Mutating a minibinder against a MarR-type helix-turn-helix protein

The binder covered a mostly helical surface of its target, an HTH marR-type domain-containing protein, where arginine, threonine and methionine side chains lay near a loop bearing a phenylalanine. All structures and binding effects here were computed, not measured.

Target sequence: MDEKQHFFHIVSQTSRKFTKKFNERVSPTGLFSAQWAVIFRINQTGSCTQTELCQYLNVESPTMTRTLTRMETMGWIIRTEGKDRREKLISLSDTALKMIPLWQEEVDSFEEKTLEGIKEEDLHEAFQLLQQIIKNLDH

Starting binder, 67 residues: SVREAAEEFQEKLQAAAERGGSPVEAQRLVEEFEEAAEELEDAGSAETEKLLDEADEEWVEYVRAQQ

The binder's second helix lay across target Phe32 and Arg70, while its third ran along target Arg66, Arg70, Thr73 and Met74. Each candidate was made from the best design so far and compared with it.

The first candidate changed binder Ala43 to Glu, at a loop position with no lasting target contact. It was predicted to bind more strongly and was kept. Glu43 made no lasting contact either, and binder Gln27 lost its hydrogen bond to target Gln35, so the contacts did not explain the gain.

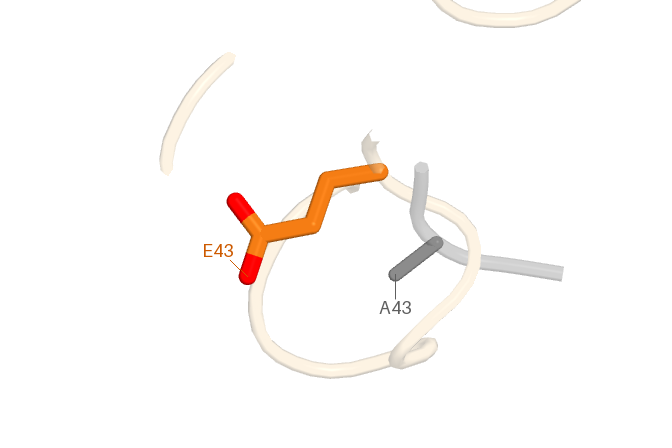
Binder Ala43 to Glu, with the old side chain gray and the new one orange; target residues, blue in close-ups, are too distant to appear. Only one of the repeated predictions is pictured each time, with dashes for its possible hydrogen bonds; the text follows the consensus of the predictions, so the two can differ.

Next came binder Arg28 to Glu with Glu34 to Leu. Arg28 had rested on target Phe32, and Glu34 had formed salt bridges with target Arg66 and Arg70. Predicted affinity fell sharply, and the pair was dropped. No reliable binding arrangement emerged, and losing either interaction could have been responsible.

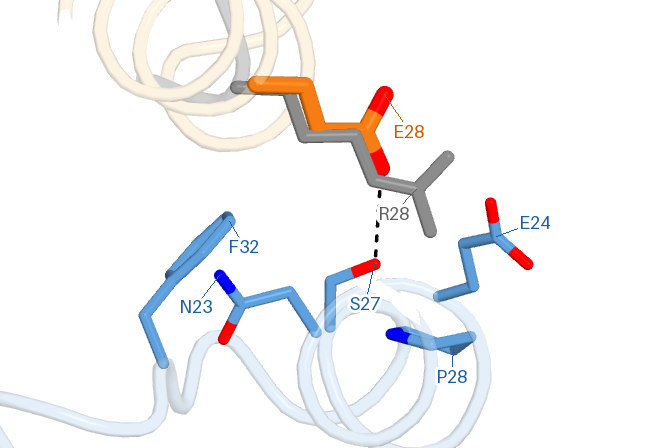
Binder Arg28 to Glu, near target Ser27 and Phe32.

Binder Glu38 to Pro replaced a second-helix residue that only grazed target Arg16. Modelled binding was about the same, and Glu38 stayed. The proline made no lasting contact, and binder Pro23 and Glu39 lost touch with target Met74 and Lys20, respectively, suggesting that these contacts added little.

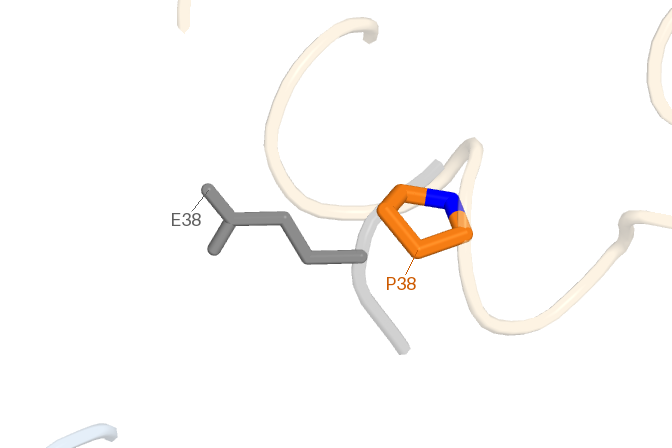
Binder Glu38 to Pro, with no target residue near enough to draw.

Binder Leu52 to Ala shortened a side chain that lay against target Arg66. Set against the best design so far, it was far inferior in predicted binding. The binder could not be placed with confidence, perhaps because alanine was too short to support the hydrocarbon stem of that arginine.

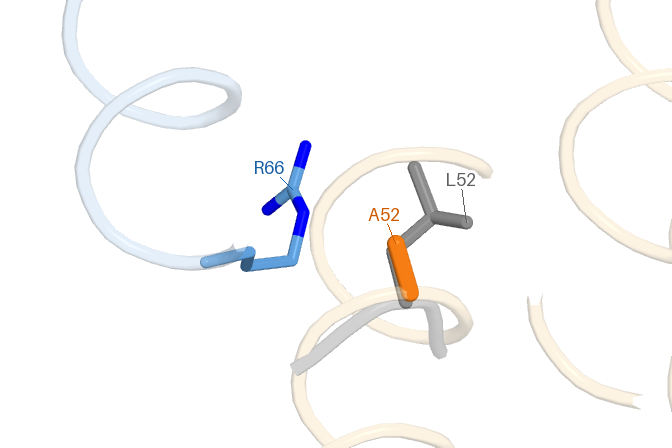
Binder Leu52 to Ala, beside target Arg66.

Another candidate combined binder Arg28 to Val and Leu52 to Arg, at positions touching target Phe32 and Arg66, respectively. It was expected to bind much less strongly and was discarded. No dependable complex emerged. Arg52 may have repelled target Arg66, though its effect could not be separated from that of Val28.

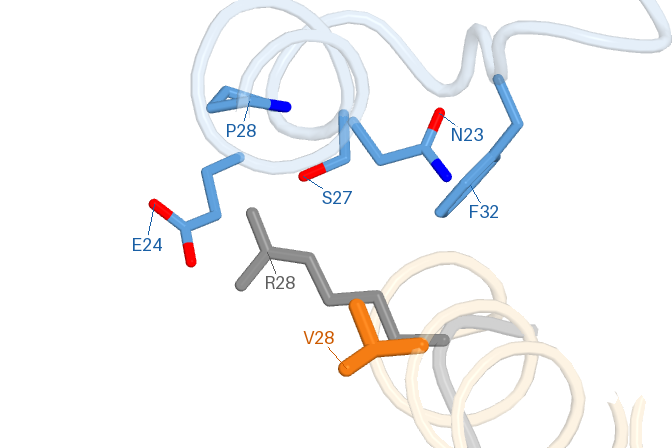
Binder Arg28 to Val, near target Ser27 and Phe32.

Binder Glu35 to Gln came with Asp56 to Leu. Glu35 had brushed target Thr19, Lys20 and Asn23, while Asp56 had lain against target Arg66 and Arg70, forming a salt bridge with the latter. Predicted affinity improved, and both mutations were carried forward. Gln35 grazed only Lys20, and Leu56 contacted both arginines and target Thr69. Nonpolar packing may have outweighed the lost salt bridge, although neither mutation was tested alone.

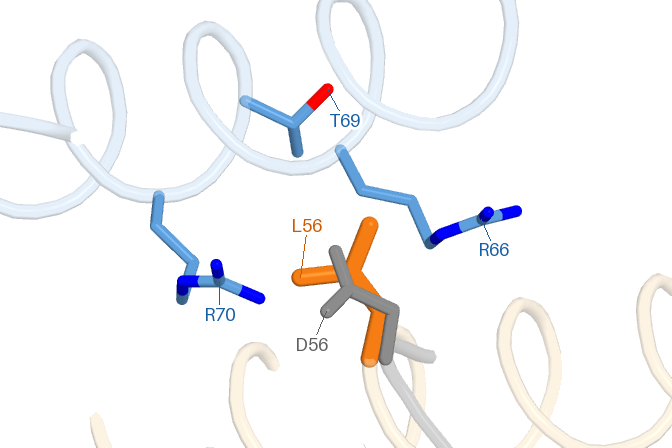
Binder Asp56 to Leu, with target Arg66, Thr69 and Arg70.

Binder Arg28 to Ile was then paired with Leu56 to Tyr. Arg28 had hydrogen-bonded to target Ser27 and touched Phe32, and Leu56 had met target Arg66, Thr69 and Arg70. The result was a steep decline in modelled binding, and neither was kept. The binder's placement became uncertain. Tyrosine may have been too bulky, or the contacts of Arg28 may have been missed.

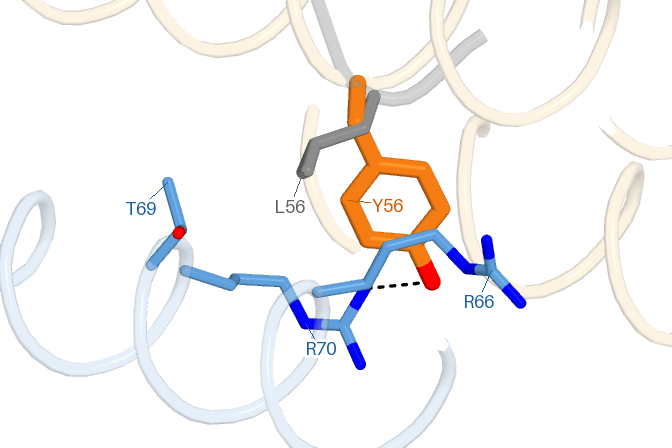
Binder Leu56 to Tyr, with target Arg66, Thr69 and Arg70.

Binder Glu31 to Met and Glu34 to Asp altered both salt-bridge partners of target Arg70, with Glu31 also touching target Phe32. Computed binding was far inferior to that of the best design so far. There was no trustworthy complex to inspect, but removing one charge and shortening the reach of the other plausibly left Arg70 poorly paired.

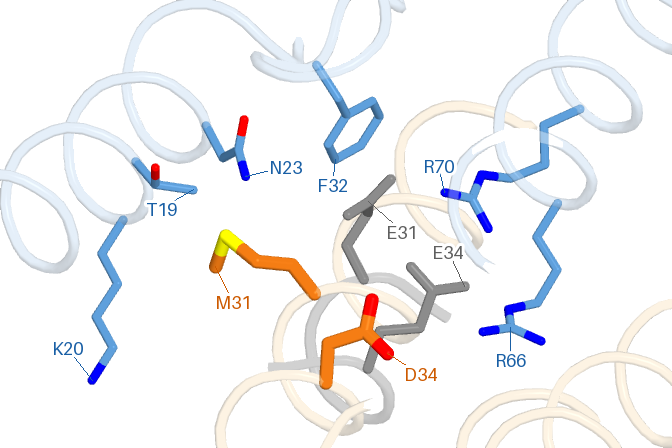
Binder Glu31 to Met and Glu34 to Asp, overlaid on the earlier design's pose near target Phe32, Arg66 and Arg70.

Binder Glu49 to Asp changed a residue that formed a salt bridge with target Arg66. The variant was predicted to bind much less strongly, so Glu49 stayed. No reliable placement was found. Aspartate has the same charge but is one methylene shorter, which suggested that reach mattered here.

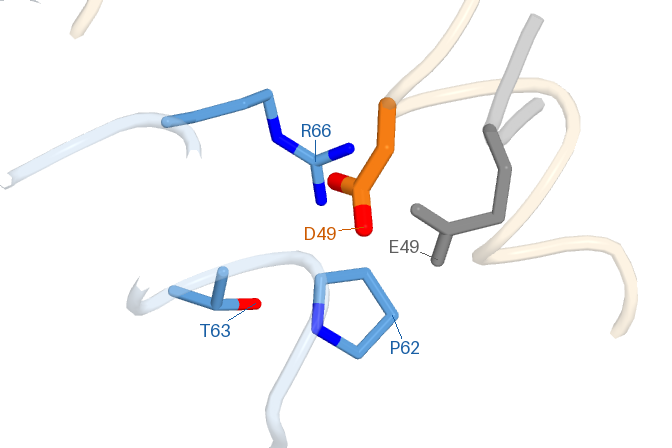
Binder Glu49 to Asp, overlaid on the earlier design's pose near target Pro62, Thr63 and Arg66.

Binder Glu31 to Met returned alongside Leu52 to Gln. Glu31 had touched target Phe32 and paired with Arg70, while Leu52 had supported target Arg66. Predicted affinity diminished, and the pair was dropped. Met31 lay against Phe32 and Arg70 without a salt bridge, and Gln52 both touched and hydrogen-bonded to Arg66. That arginine gained binder Glu34 as a partner but lost binder Glu49. The new contacts apparently did not repay the lost ones.

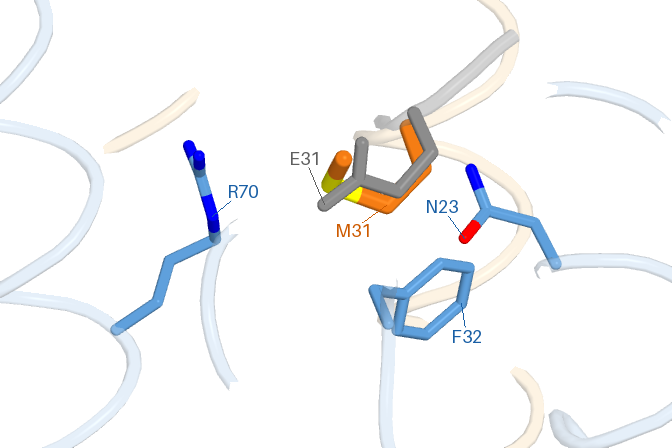
Binder Glu31 to Met, with target Asn23, Phe32 and Arg70.

Binder Glu34 to Gln replaced a salt-bridge partner of target Arg70. This brought a large decline in modelled binding, and Glu34 was retained. The complex was no longer confidently predicted. Since glutamine is nearly the same size as glutamate, the missing charge was the likely cause.

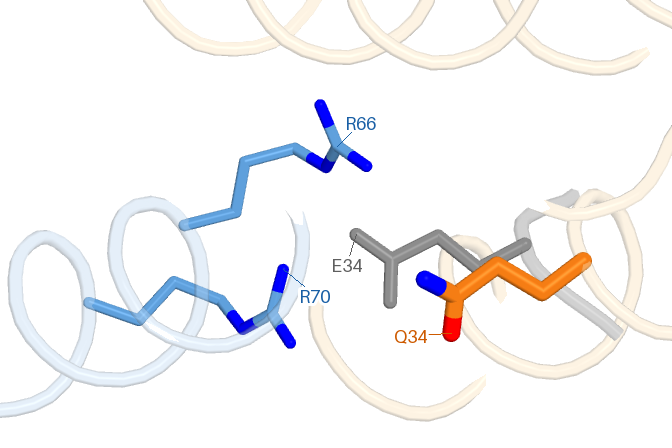
Binder Glu34 to Gln, overlaid on the earlier design's pose beside target Arg66 and Arg70.

Binder Trp59 to Phe changed the aromatic residue resting on target Arg70, Thr73 and Met74. Predicted binding was superior to that of the best design so far, and Phe59 was adopted. It kept the same partners, while binder Pro23 and Gln27 gained contact with Met74, and Gln27 hydrogen-bonded to the backbone of target Gly30. The smaller ring may have let the second helix settle closer.

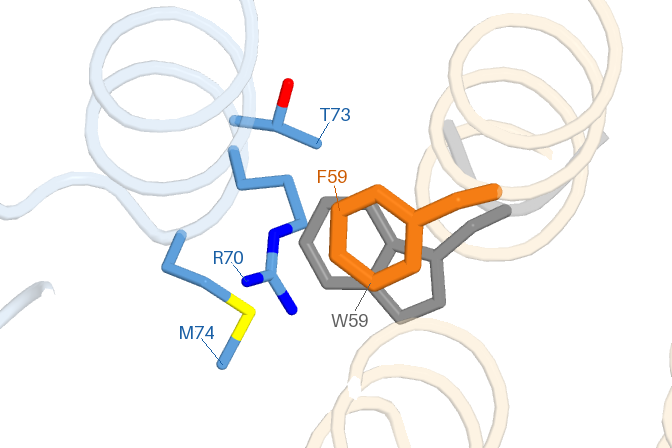
Binder Trp59 to Phe, with target Arg70, Thr73 and Met74.

Binder Arg28 to His came with Phe59 to Pro. Arg28 had contacted target Ser27 and Phe32, and Phe59 had covered target Arg70, Thr73 and Met74. The variant was expected to bind far more weakly and was set aside. Its position on the target was unresolved. Proline removed the aromatic ring and probably disturbed the third helix, though histidine may also have contributed.

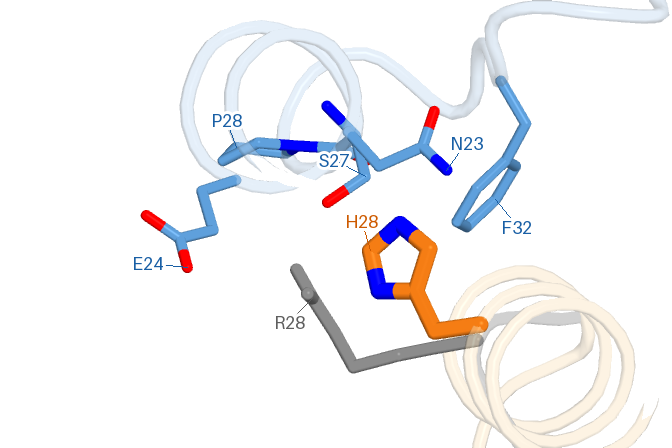
Binder Arg28 to His, overlaid on the earlier design's pose near target Ser27 and Phe32.

Binder Gln27 to Met was combined with Val60 to Trp. Gln27 had hydrogen-bonded to target Gly30 and Gln35 and touched Phe32 and Met74, whereas Val60 had only skimmed target Thr69 and Thr73. Predicted affinity dropped greatly, and neither was kept. No convincing complex emerged. Methionine could not supply those hydrogen bonds, and tryptophan may have crowded the interface, so either could have been responsible.

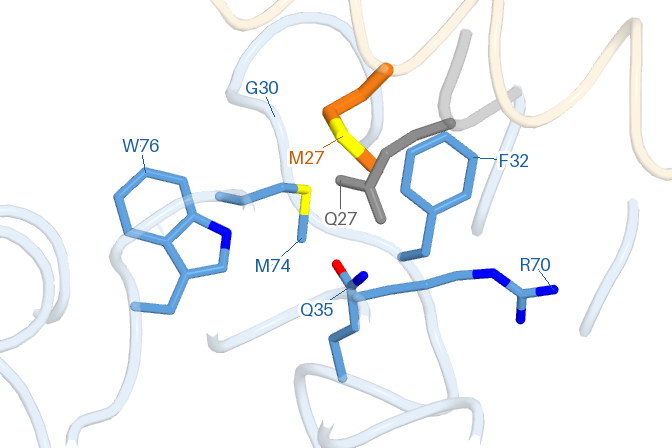
Binder Gln27 to Met, near target Gly30, Phe32, Gln35 and Met74.

Binder Asp53 to Ser replaced another salt-bridge partner of target Arg66. Computed binding declined steeply, so Asp53 remained. The binder had no reliable placement, probably because a small neutral serine could not stand in for the carboxylate.

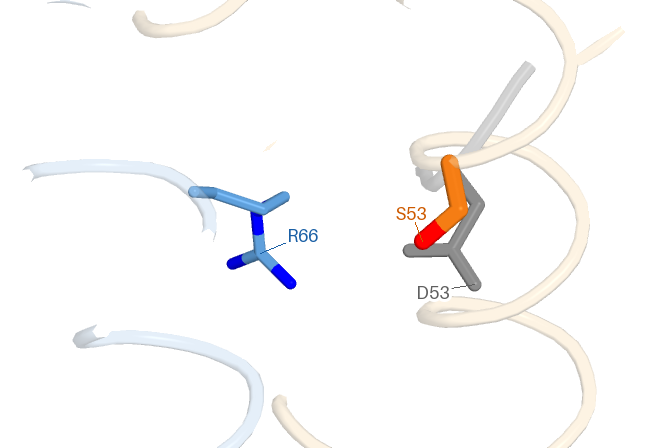
Binder Asp53 to Ser, beside target Arg66.

Binder Pro23 to Lys was joined by Leu56 to Val. Pro23 had touched target Met74, and Leu56 by now touched target Arg66 and Thr69. Predicted binding surpassed that of the best design so far, and both were carried forward. Lys23 kept the Met74 contact, Val56 met Arg66, Thr69 and Arg70, and binder Val60 settled against target Thr73, while binder Glu39 left target Arg16. The compact valine may have seated the third helix better, but the gain belonged to the pair.

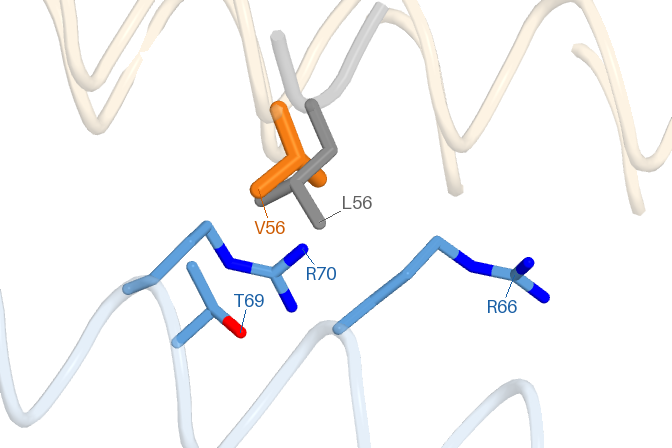
Binder Leu56 to Val, with target Arg66, Thr69 and Arg70.

Binder Lys23 to Val and Leu52 to Asp changed residues lying against target Met74 and Arg66, respectively. The variant was predicted to bind much less strongly and was discarded. No dependable arrangement was found. As with alanine at position 52, lost packing was a plausible cause, despite the complementary charge, although Val23 could have shared the blame.

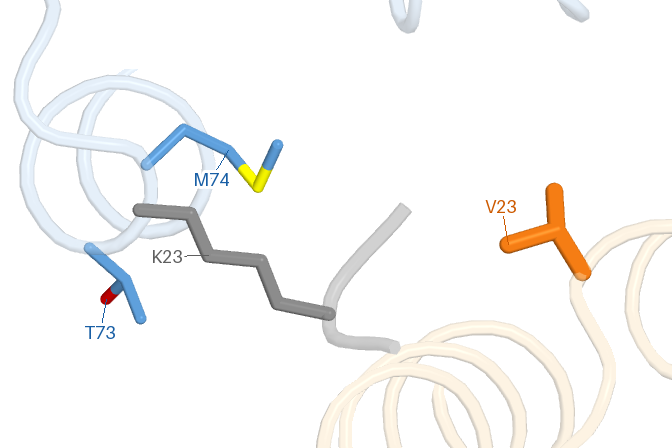
Binder Lys23 to Val, overlaid on the earlier design's pose beside target Thr73 and Met74.

The best design overall carried Pro23 to Lys, Glu35 to Gln, Ala43 to Glu, Asp56 to Val and Trp59 to Phe. It was predicted to bind far better than the starting binder, with a confidently modelled interface.

Final binder: SVREAAEEFQEKLQAAAERGGSKVEAQRLVEEFEQAAEELEDEGSAETEKLLDEAVEEFVEYVRAQQ

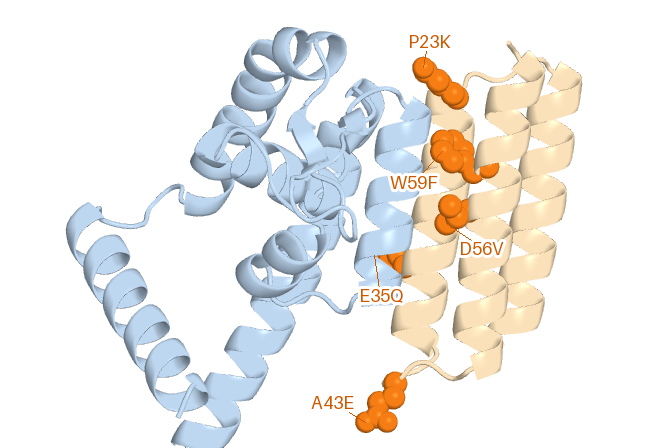
The final complex, with the target pale blue, the binder pale orange and side chains that differ from the start as orange spheres.

The predictions favored acidic side chains around the two central target arginines: binder Glu49 and Asp53 for Arg66, and binder Glu31 and Glu34 for Arg70. Single mutations pointed to a need for charge at binder positions 34 and 53 and for length at 49. Nonpolar packing on the same arginines was also favored, with binder Leu52, a compact aliphatic residue at 56, and phenylalanine over tryptophan at 59, which also covered target Thr73 and Met74.

Around target Phe32, the predictions favored keeping binder Gln27 for its hydrogen bonds and Arg28 for its long side chain, although these positions, like 31 and 56, were only mutated in pairs. They argued against neutralizing or shortening the acids paired with the arginines at 34, 49 and 53, against trimming Leu52 and, less certainly, against large aromatics at 56 or 60 and proline at 59.